# Designing a minibinder for a DUF2203 family protein

The binder covers a mostly helical surface of a DUF2203 family protein from Candidatus Marinimicrobia, where hydrophobic side chains lie among charged ones, bordered by a strand and a loop. The target sequence may represent one domain of the protein.

Target: MNFPVKDKLFSVEEANTLLPEIRTILDEFKDRKQMFFELKEEIIELTEIVDSEEYRSEELSKKERIMRATSKEIENLFEEIAELGCVVKDIDNGLVDFISIFKGRKVFLCWKQGEDKVSWYHDMQTGFTGRKKINDPVEFKNILV

Starting binder, 89 residues: MSIKLIFVEILLYPQAVDVIIPRYDFSEEEKEELRNFAKIALRVMLMFLNDKQKEKFEELDKKYKEAVEEGDYDKMEELFEEMKKVLDR

Computed backbone of the complex, before any changes:
């Protein structure tokens, strides 16, 4: 279901360095998601509306091939994100987490598309709604407690 | 019945492929093709869900499998529509 996330820890600076590439990947996710669901609707409509069985069968084959290609592109985008080592939590809202260490425990650095930089973190169990402001970025992934 | 028309049923209910396939007289090669298509479609649709939506789908999927085992067709239909709502957009 989910692609394996690379086991990589991030400082705040390291996470911020990746944001331009992550923004591009997230935008491509949204475009390919739209294509996937538009194709799904077209396939459904084609079986319900078009009277010519020969035309319908030819068009269904064409659209199926495009859907398989689009699905592969989406899987490749997930692989690109996994290779960066971050975790996409919500494509629609553009939520991305980065594994880090804060005061000796694992946490998620938290970024939402539209935010200028990584400015929040949360415990592994609390998620986006429980995120807290980062006061001192050097406390994340560094050896200081 | 054309295998192409079954693709529509699989797109609507990809999680139910193992219930859909036995309704028809398919060759083993055709069954494998349909299972692969359903697997791709479901995997992609699940990739778009956030954690809460995935938990909802998993809960519904468990109830659906129980309803299939019990032969409760009314419950299966209700759960189909709920799962469709989670997967669709």
């Amino acid at each position: 279901m989910n692609f394996p996330v690379k086991d990589k820890l991030f400082s705040v600076e390291e996470a911020n360095t990746l944001l331009p590439e992550i923004r591009t990947i997230l935008d491509e996710f949204k475009d390919r998601k739209q294509m996937f669901f538009e194709l799904k609707e077209e396939i459904i409509e084609l079986t319900e509306i078009v009277d010519s069985e020969e035309y319908r069968s030819e068009e269904l084959s064409k659209k199926e091939r495009i859907m398989r290609a689009t699905s592969k592109e989406i899987e490749n985008l997930f692989e690109e994100i996994a290779e960066l080592g971050c975790v996409v939590k919500d494509i629609d809202n553009g939520l991305v987490d980065f594994i880090s260490i804060f005061k000796g425990r694992k946490v998620f650095l938290c970024w939402k598309q539209g935010e200028d930089k990584v400015s929040w973190y949360h415990d592994m169990q609390t998620g986006f709604t429980g995120r807290k402001k980062i006061n001192d970025p050097v406390e994340f992934k560094n050896i200081l407690v | 019945m054309s295998i192409k028309l079954i693709f529509v049923e699989i797109l609507l209910y990809p999680q139910a492929v193992d219930v859909i396939i036995p309704r028809y007289d398919f060759s083993e090669e055709e069954k494998e093709e349909l299972r692969n298509f359903a697997k791709i479609a479901l995997r992609v649709m699940l990739m778009f869900l956030n954690d809460k939506q995935k938990e909802k789908f998993e809960e519904l999927d468990k109830k659906y499998k129980e309803a299939v085992e019990e032969g409760d067709y009314d419950k299966m239909e209700e759960l189909f529509e709920e799962m469709k709502k989670v997967l669709d957009r």

All structures and outcomes here are computed, and none has experimental confirmation. Each design changes the incumbent, the best binder so far, and is compared with it.

## Design 1

Binder Asp88 sits in a loop near the like-charged target Glu41, while binder Arg89 grazes target Lys33, Phe37 and Asp92. What does Asp88Leu + Arg89Gln do to binding?

Prediction: It impairs binding, so the starting binder stays. No reliable pose emerges, leaving unexplained why removing an apparent repulsion fails to help.

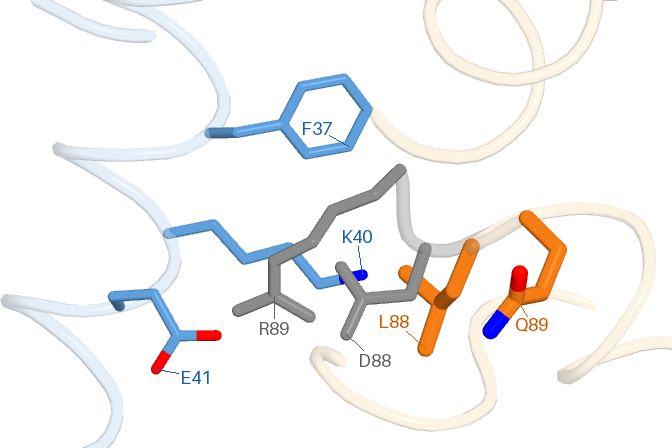
Asp88Leu + Arg89Gln near target Phe37, Lys40 and Glu41, with old side chains gray, new ones orange and target residues blue. These views use one predicted model apiece and draw its polar contacts as dashes; the text counts only contacts that most of the models share.

## Design 2

Binder Arg43, in helix 3, forms a salt bridge with target Glu75, and loop residue Asn50 hydrogen-bonds to target Asp90. Suppose we introduce Arg43Glu + Asn50Lys: what happens?

Prediction: Binding decreases sharply, and the pair is dropped. The pose is uncertain. Placing an acid opposite Glu75 may contribute, as may losing Asn50.

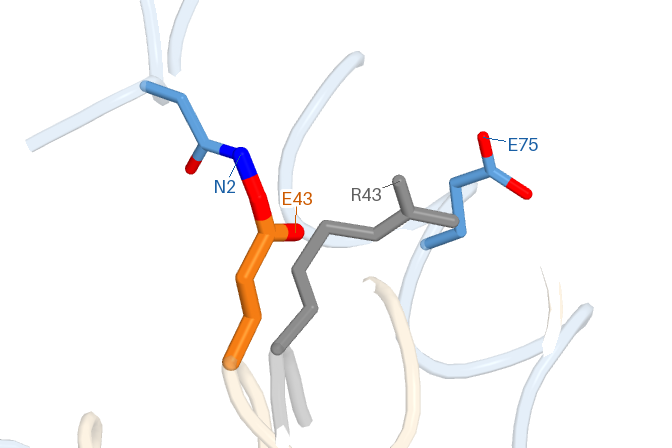
Arg43Glu with target Asn2 and Glu75.

## Design 3

Binder Asn50 rests against target Asp90, and binder Asp88 lies near target Glu41. Does Asn50Leu + Asp88Arg improve recognition?

Prediction: No, recognition worsens, and the incumbent stands. There is no trustworthy pose. Leucine's side chain cannot hydrogen-bond to Asp90, but either change could be responsible.

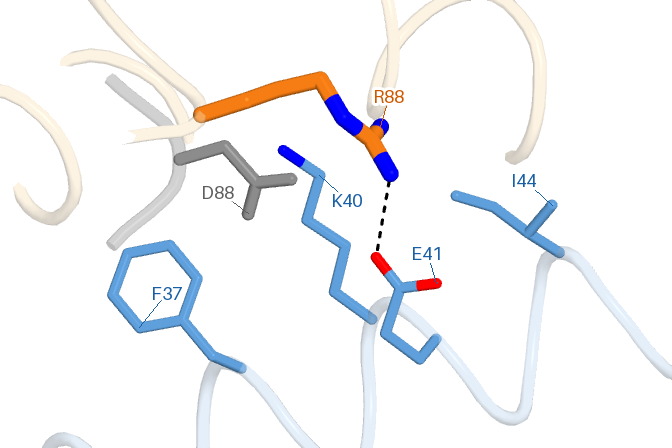
Asp88Arg with target Phe37, Lys40, Glu41 and Ile44.

## Design 4

Binder Leu46, in helix 3, has no consistent target contact. Does Leu46Thr cost us anything?

Prediction: Yes, binding weakens, so leucine stays. Threonine has no consistent contact either, and the interface offers no explanation. Leucine may support the binder's own fold.

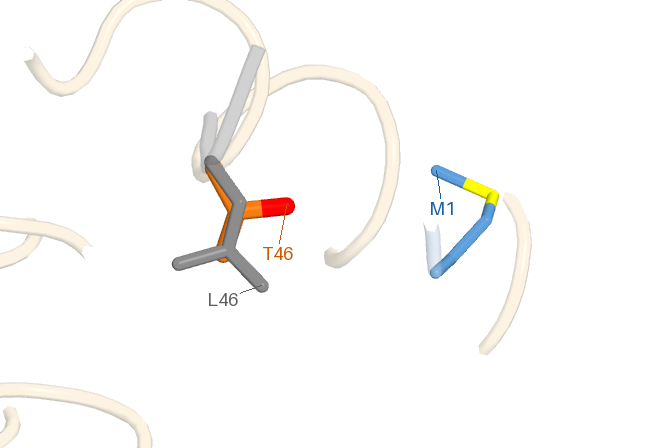
Leu46Thr with target Met1.

## Design 5

Binder Leu5, in helix 1, touches target Thr47, while binder Met47 lies against target Phe3, Glu75 and Phe78. Would you expect Leu5Phe + Met47Phe to loosen the hold?

Prediction: No, the hold is about the same, and neither change is kept. The binder shifts, with its Phe5 still on target Thr47 and its Phe47 against target Phe3, Phe29, Phe78, Val88 and Ile91. Wider hydrophobic contact brings no evident gain.

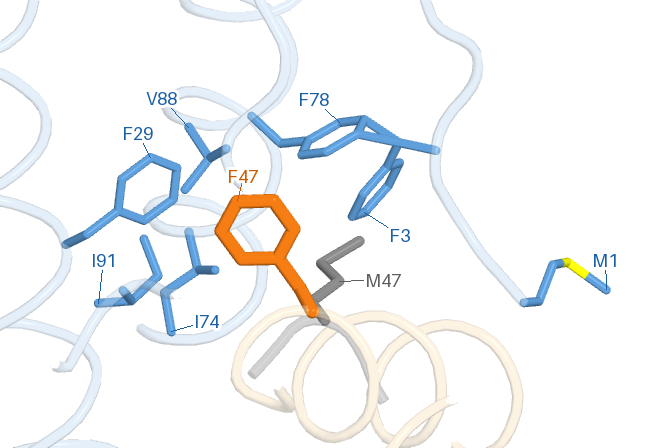
Met47Phe among target Phe3, Phe29, Phe78, Val88 and Ile91.

## Design 6

Binder loop residue Arg89 only brushes target Lys33, Phe37 and Asp92. Explain what Arg89Leu does to binding.

Prediction: It leaves binding essentially unchanged and is set aside. In a shifted pose, leucine skims target Lys40, and contacts elsewhere are both gained and lost. The arginine side chain seems to contribute little.

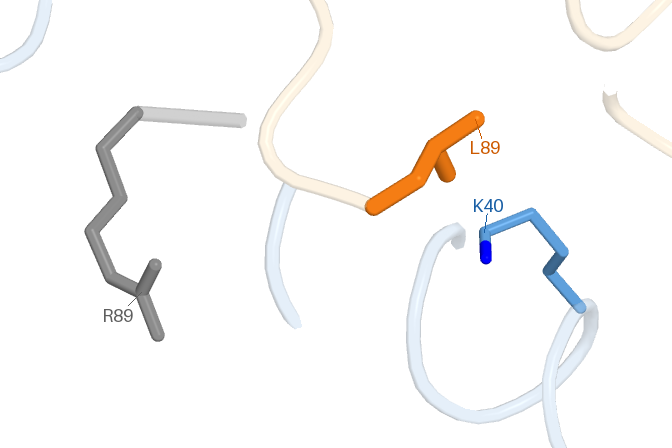
Arg89Leu near target Lys40, with the old binder overlaid on the new pose.

## Design 7

Binder Val44, in helix 3, nestles against target Phe36, Ser71 and Ile74. What happens if we introduce Val44Ala?

Prediction: Binding stays roughly put, and valine remains. Of those partners, alanine keeps only Phe36, suggesting that valine's extra hydrophobic bulk is dispensable.

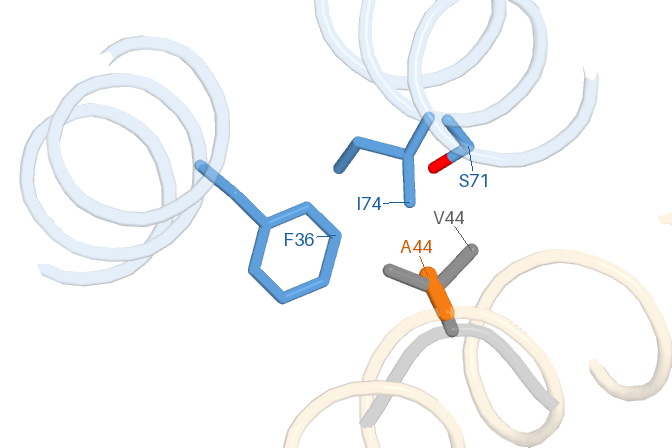
Val44Ala with target Phe36, Ser71 and Ile74.

## Design 8

Binder Leu11, in helix 1, contacts target Ile43 and Met67, and binder Asn50 bonds to target Asp90. Does Leu11Ile + Asn50Tyr confer better recognition?

Prediction: No, recognition worsens, and the pair is discarded. No dependable pose is found. Every design replacing Asn50 so far has fared worse, although always with another change alongside.

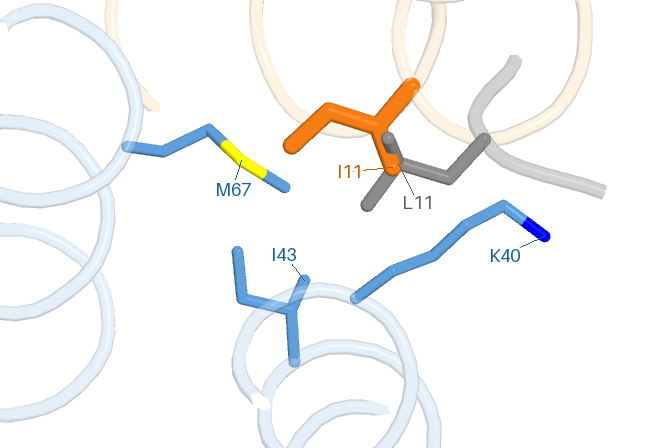
Leu11Ile with target Lys40, Ile43 and Met67.

## Design 9

Binder Val44 meets the polar target Ser71 as well as Phe36 and Ile74. Does Val44Thr cost any binding?

Prediction: No, it gains binding and becomes the incumbent. Threonine still touches Phe36 and now hydrogen-bonds to Ser71. Its hydroxyl, which valine and alanine both lack, probably explains the gain, though binder Asn36 also picks up a hydrogen bond to target Arg68.

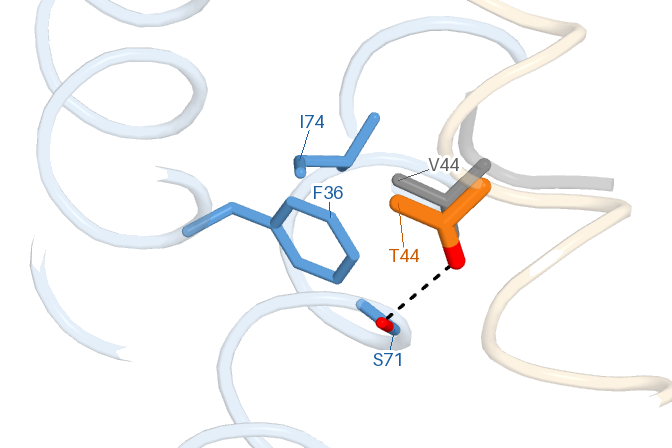
Val44Thr with target Phe36, Ser71 and Ile74.

## Design 10

Binder Met47, in helix 3, now lies against target Phe3, Ile74, Glu75 and Phe78. Would Met47Lys loosen the hold?

Prediction: Yes, it loosens, so methionine stays. The pose moves, and lysine retains only Phe78, forming no salt bridge with Glu75. This largely hydrophobic patch, which tolerates phenylalanine, probably disfavors a charge.

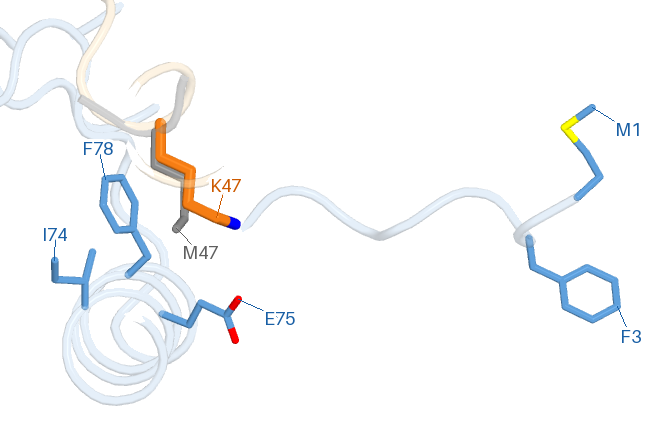
Met47Lys with target Phe3, Ile74, Glu75 and Phe78.

## Design 11

Binder Phe48, in helix 3, sits among target Lys33, Phe36, Phe37 and Ile74. Binder Asp51, in helix 4, forms a salt bridge with target Lys89. What does Phe48Trp + Asp51Ser do to binding?

Prediction: It severely impairs binding and is dropped. Tryptophan reaches target Ile91 but loses Phe36 and Ile74, while serine only grazes Lys89. A poorly fitting ring, the missing salt bridge or both could be the cause.

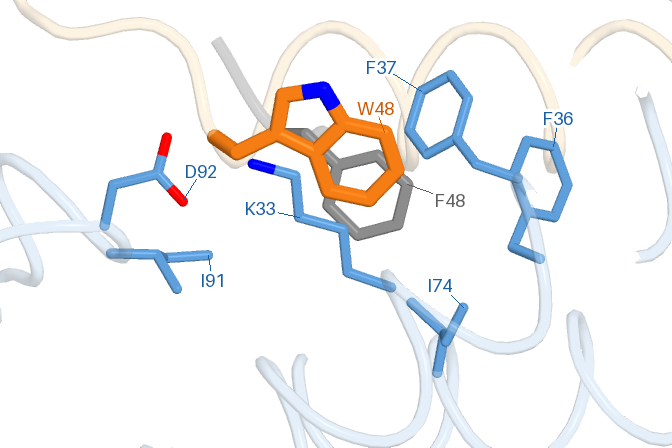
Phe48Trp among target Lys33, Phe36, Phe37, Ile74 and Ile91.

## Design 12

Binder Ile40, in helix 3, scarcely reaches target Arg68 and Ser71. Suppose we introduce Ile40Met: what happens?

Prediction: Binding increases, and this becomes the incumbent. Methionine settles against target Met67 and Ser71. Its longer, flexible chain likely spans a gap that branched isoleucine leaves open.

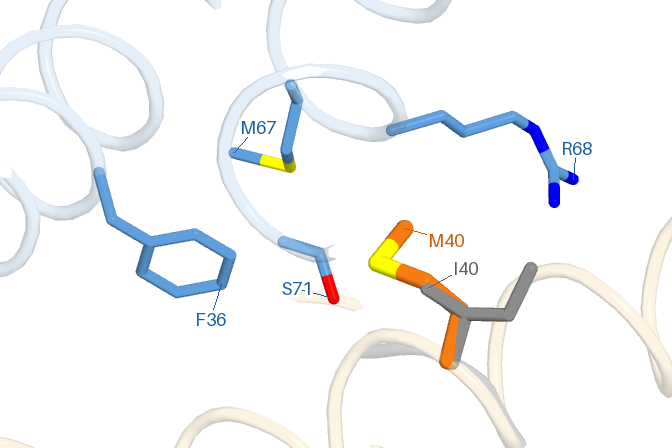
Ile40Met with target Met67, Arg68 and Ser71.

## Design 13

Binder Ala41, in helix 3, brushes target Phe36, and binder Asp51 pairs with target Lys89. Does Ala41Tyr + Asp51Asn improve recognition?

Prediction: No, recognition is about the same, and the incumbent stands. Tyrosine contacts target Phe36, Lys40 and Met67, hydrogen-bonding to Lys40. However, binder Asp51 and Lys4 lose their salt bridges, so gains and losses may cancel.

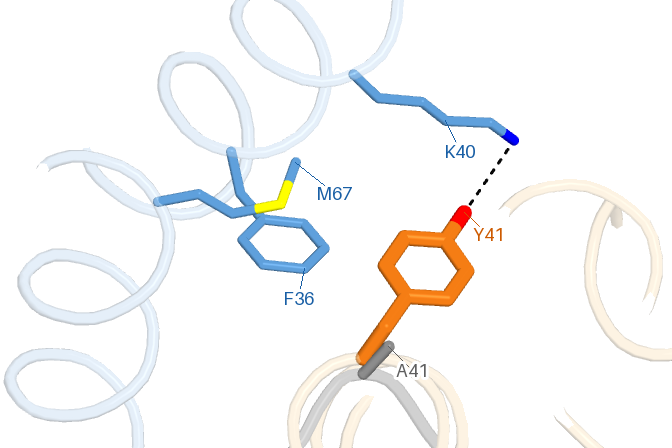
Ala41Tyr with target Phe36, Lys40 and Met67.

## Design 14

Binder Lys4, in helix 1, touches target Leu60 and Ser61 and forms a salt bridge with Glu64. Binder Phe80, in helix 5, has no lasting target contact. Does Lys4Ile + Phe80Arg cost us anything?

Prediction: No, it gains binding, and both changes enter the incumbent. Isoleucine lies against target Leu46, Arg56 and Leu60, while binder Arg80 has no lasting contact. Hydrophobic packing may outweigh the lost salt bridge, but neither change is tested alone.

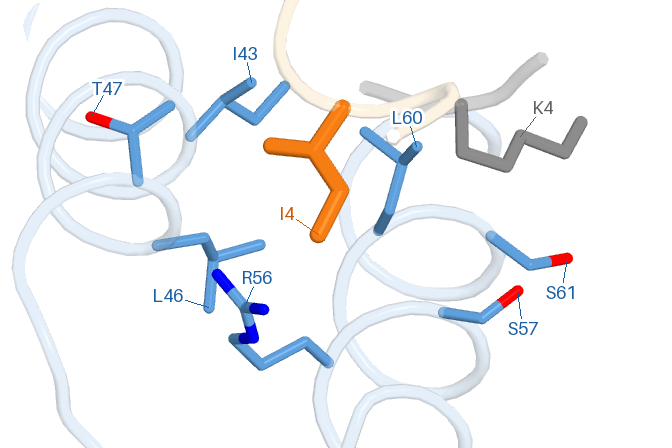
Lys4Ile with target Leu46, Arg56, Leu60 and Ser61.

## Design 15

Binder Phe48 rests against target Lys33, Phe36, Phe37 and Ile74. Would you expect Phe48Lys to loosen the hold?

Prediction: Yes, it loosens greatly, so phenylalanine stays. No credible pose results. Lysine presumably cannot replace the ring's packing and would bring a positive charge near target Lys33.

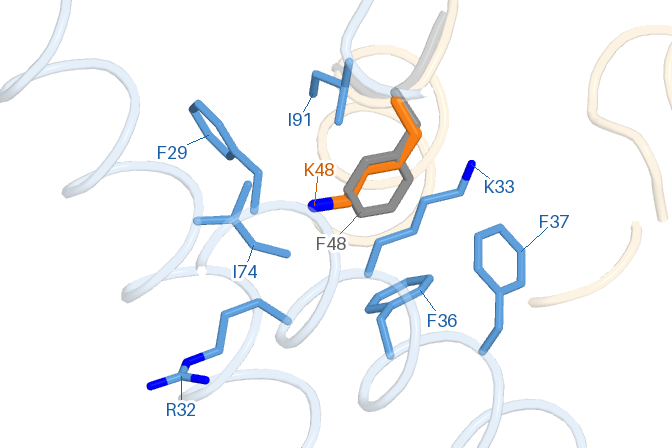
Phe48Lys overlaid on the earlier pose, among target Lys33, Phe36, Phe37 and Ile74.

## Design 16

Binder Phe7, in helix 1, touches target Leu60 and Glu64, while binder Met47 touches target Glu75 and Phe78. Explain what Phe7Arg + Met47Ile does to binding.

Prediction: It leaves binding much as it is and is not adopted. Arginine forms a salt bridge with Glu64 but approaches the like-charged target Arg68, perhaps offsetting the benefit. Isoleucine keeps methionine's partners and adds target Ile74.

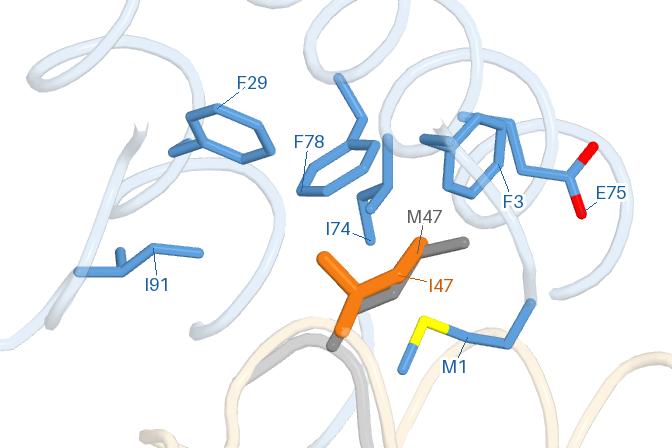
Met47Ile with target Ile74, Glu75 and Phe78.

## Design 17

Binder Asp25 sits in a loop without stable target contact. What happens if we introduce Asp25Ser?

Prediction: Binding stays about level, and aspartate remains. Serine also lacks stable contact, consistent with a position away from the interface.

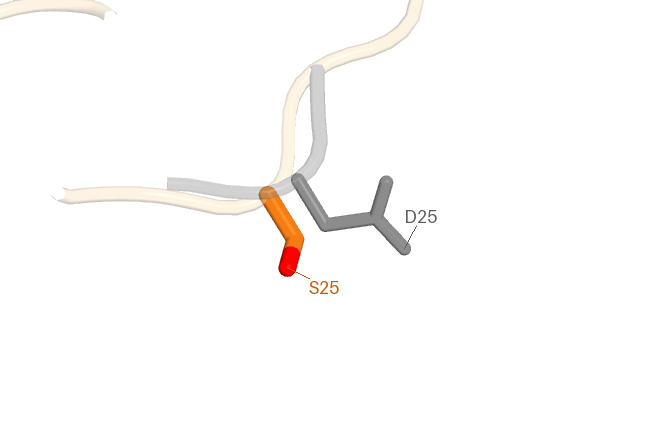
Asp25Ser, with no target residue close enough to draw.

## What this target wants from a binder

The best binder is design 14, carrying Lys4Ile + Ile40Met + Val44Thr + Phe80Arg. Its modelled interface is confident, and it is predicted to bind far better than the start.

Final binder: MSIILIFVEILLYPQAVDVIIPRYDFSEEEKEELRNFAKMALRTMLMFLNDKQKEKFEELDKKYKEAVEEGDYDKMEELREEMKKVLDR

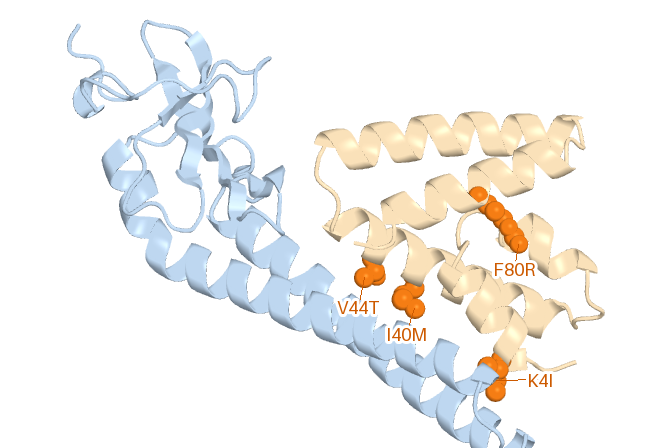
The final complex, with the target pale blue, the binder pale orange and side chains that differ from the start as orange spheres.

The predictions favor an interface carried by binder helices 1 and 3. In helix 3, they favor phenylalanine at 48 against target Phe36, Phe37 and Ile74, and a hydrophobic residue at 47 against target Phe78. Threonine at 44 supplies a hydrogen bond to target Ser71, and methionine at 40 reaches target Met67.

In helix 1, binder Ile4, Leu5, Phe7, Val8 and Leu11 cover the surface around target Ile43, Thr47 and Leu60, although the support for Ile4 is shared with Arg80. Binder Arg43, Asn50 and Asp51 meet target Glu75, Asp90 and Lys89, respectively. Keeping them is prudent, though none is changed alone.

The predictions argue against lysine at binder positions 47 and 48, threonine at 46 and, less certainly, tryptophan at 48 or an acid at 43. They favor matching each side chain's reach and polarity to its patch, since extra bulk does not reliably help.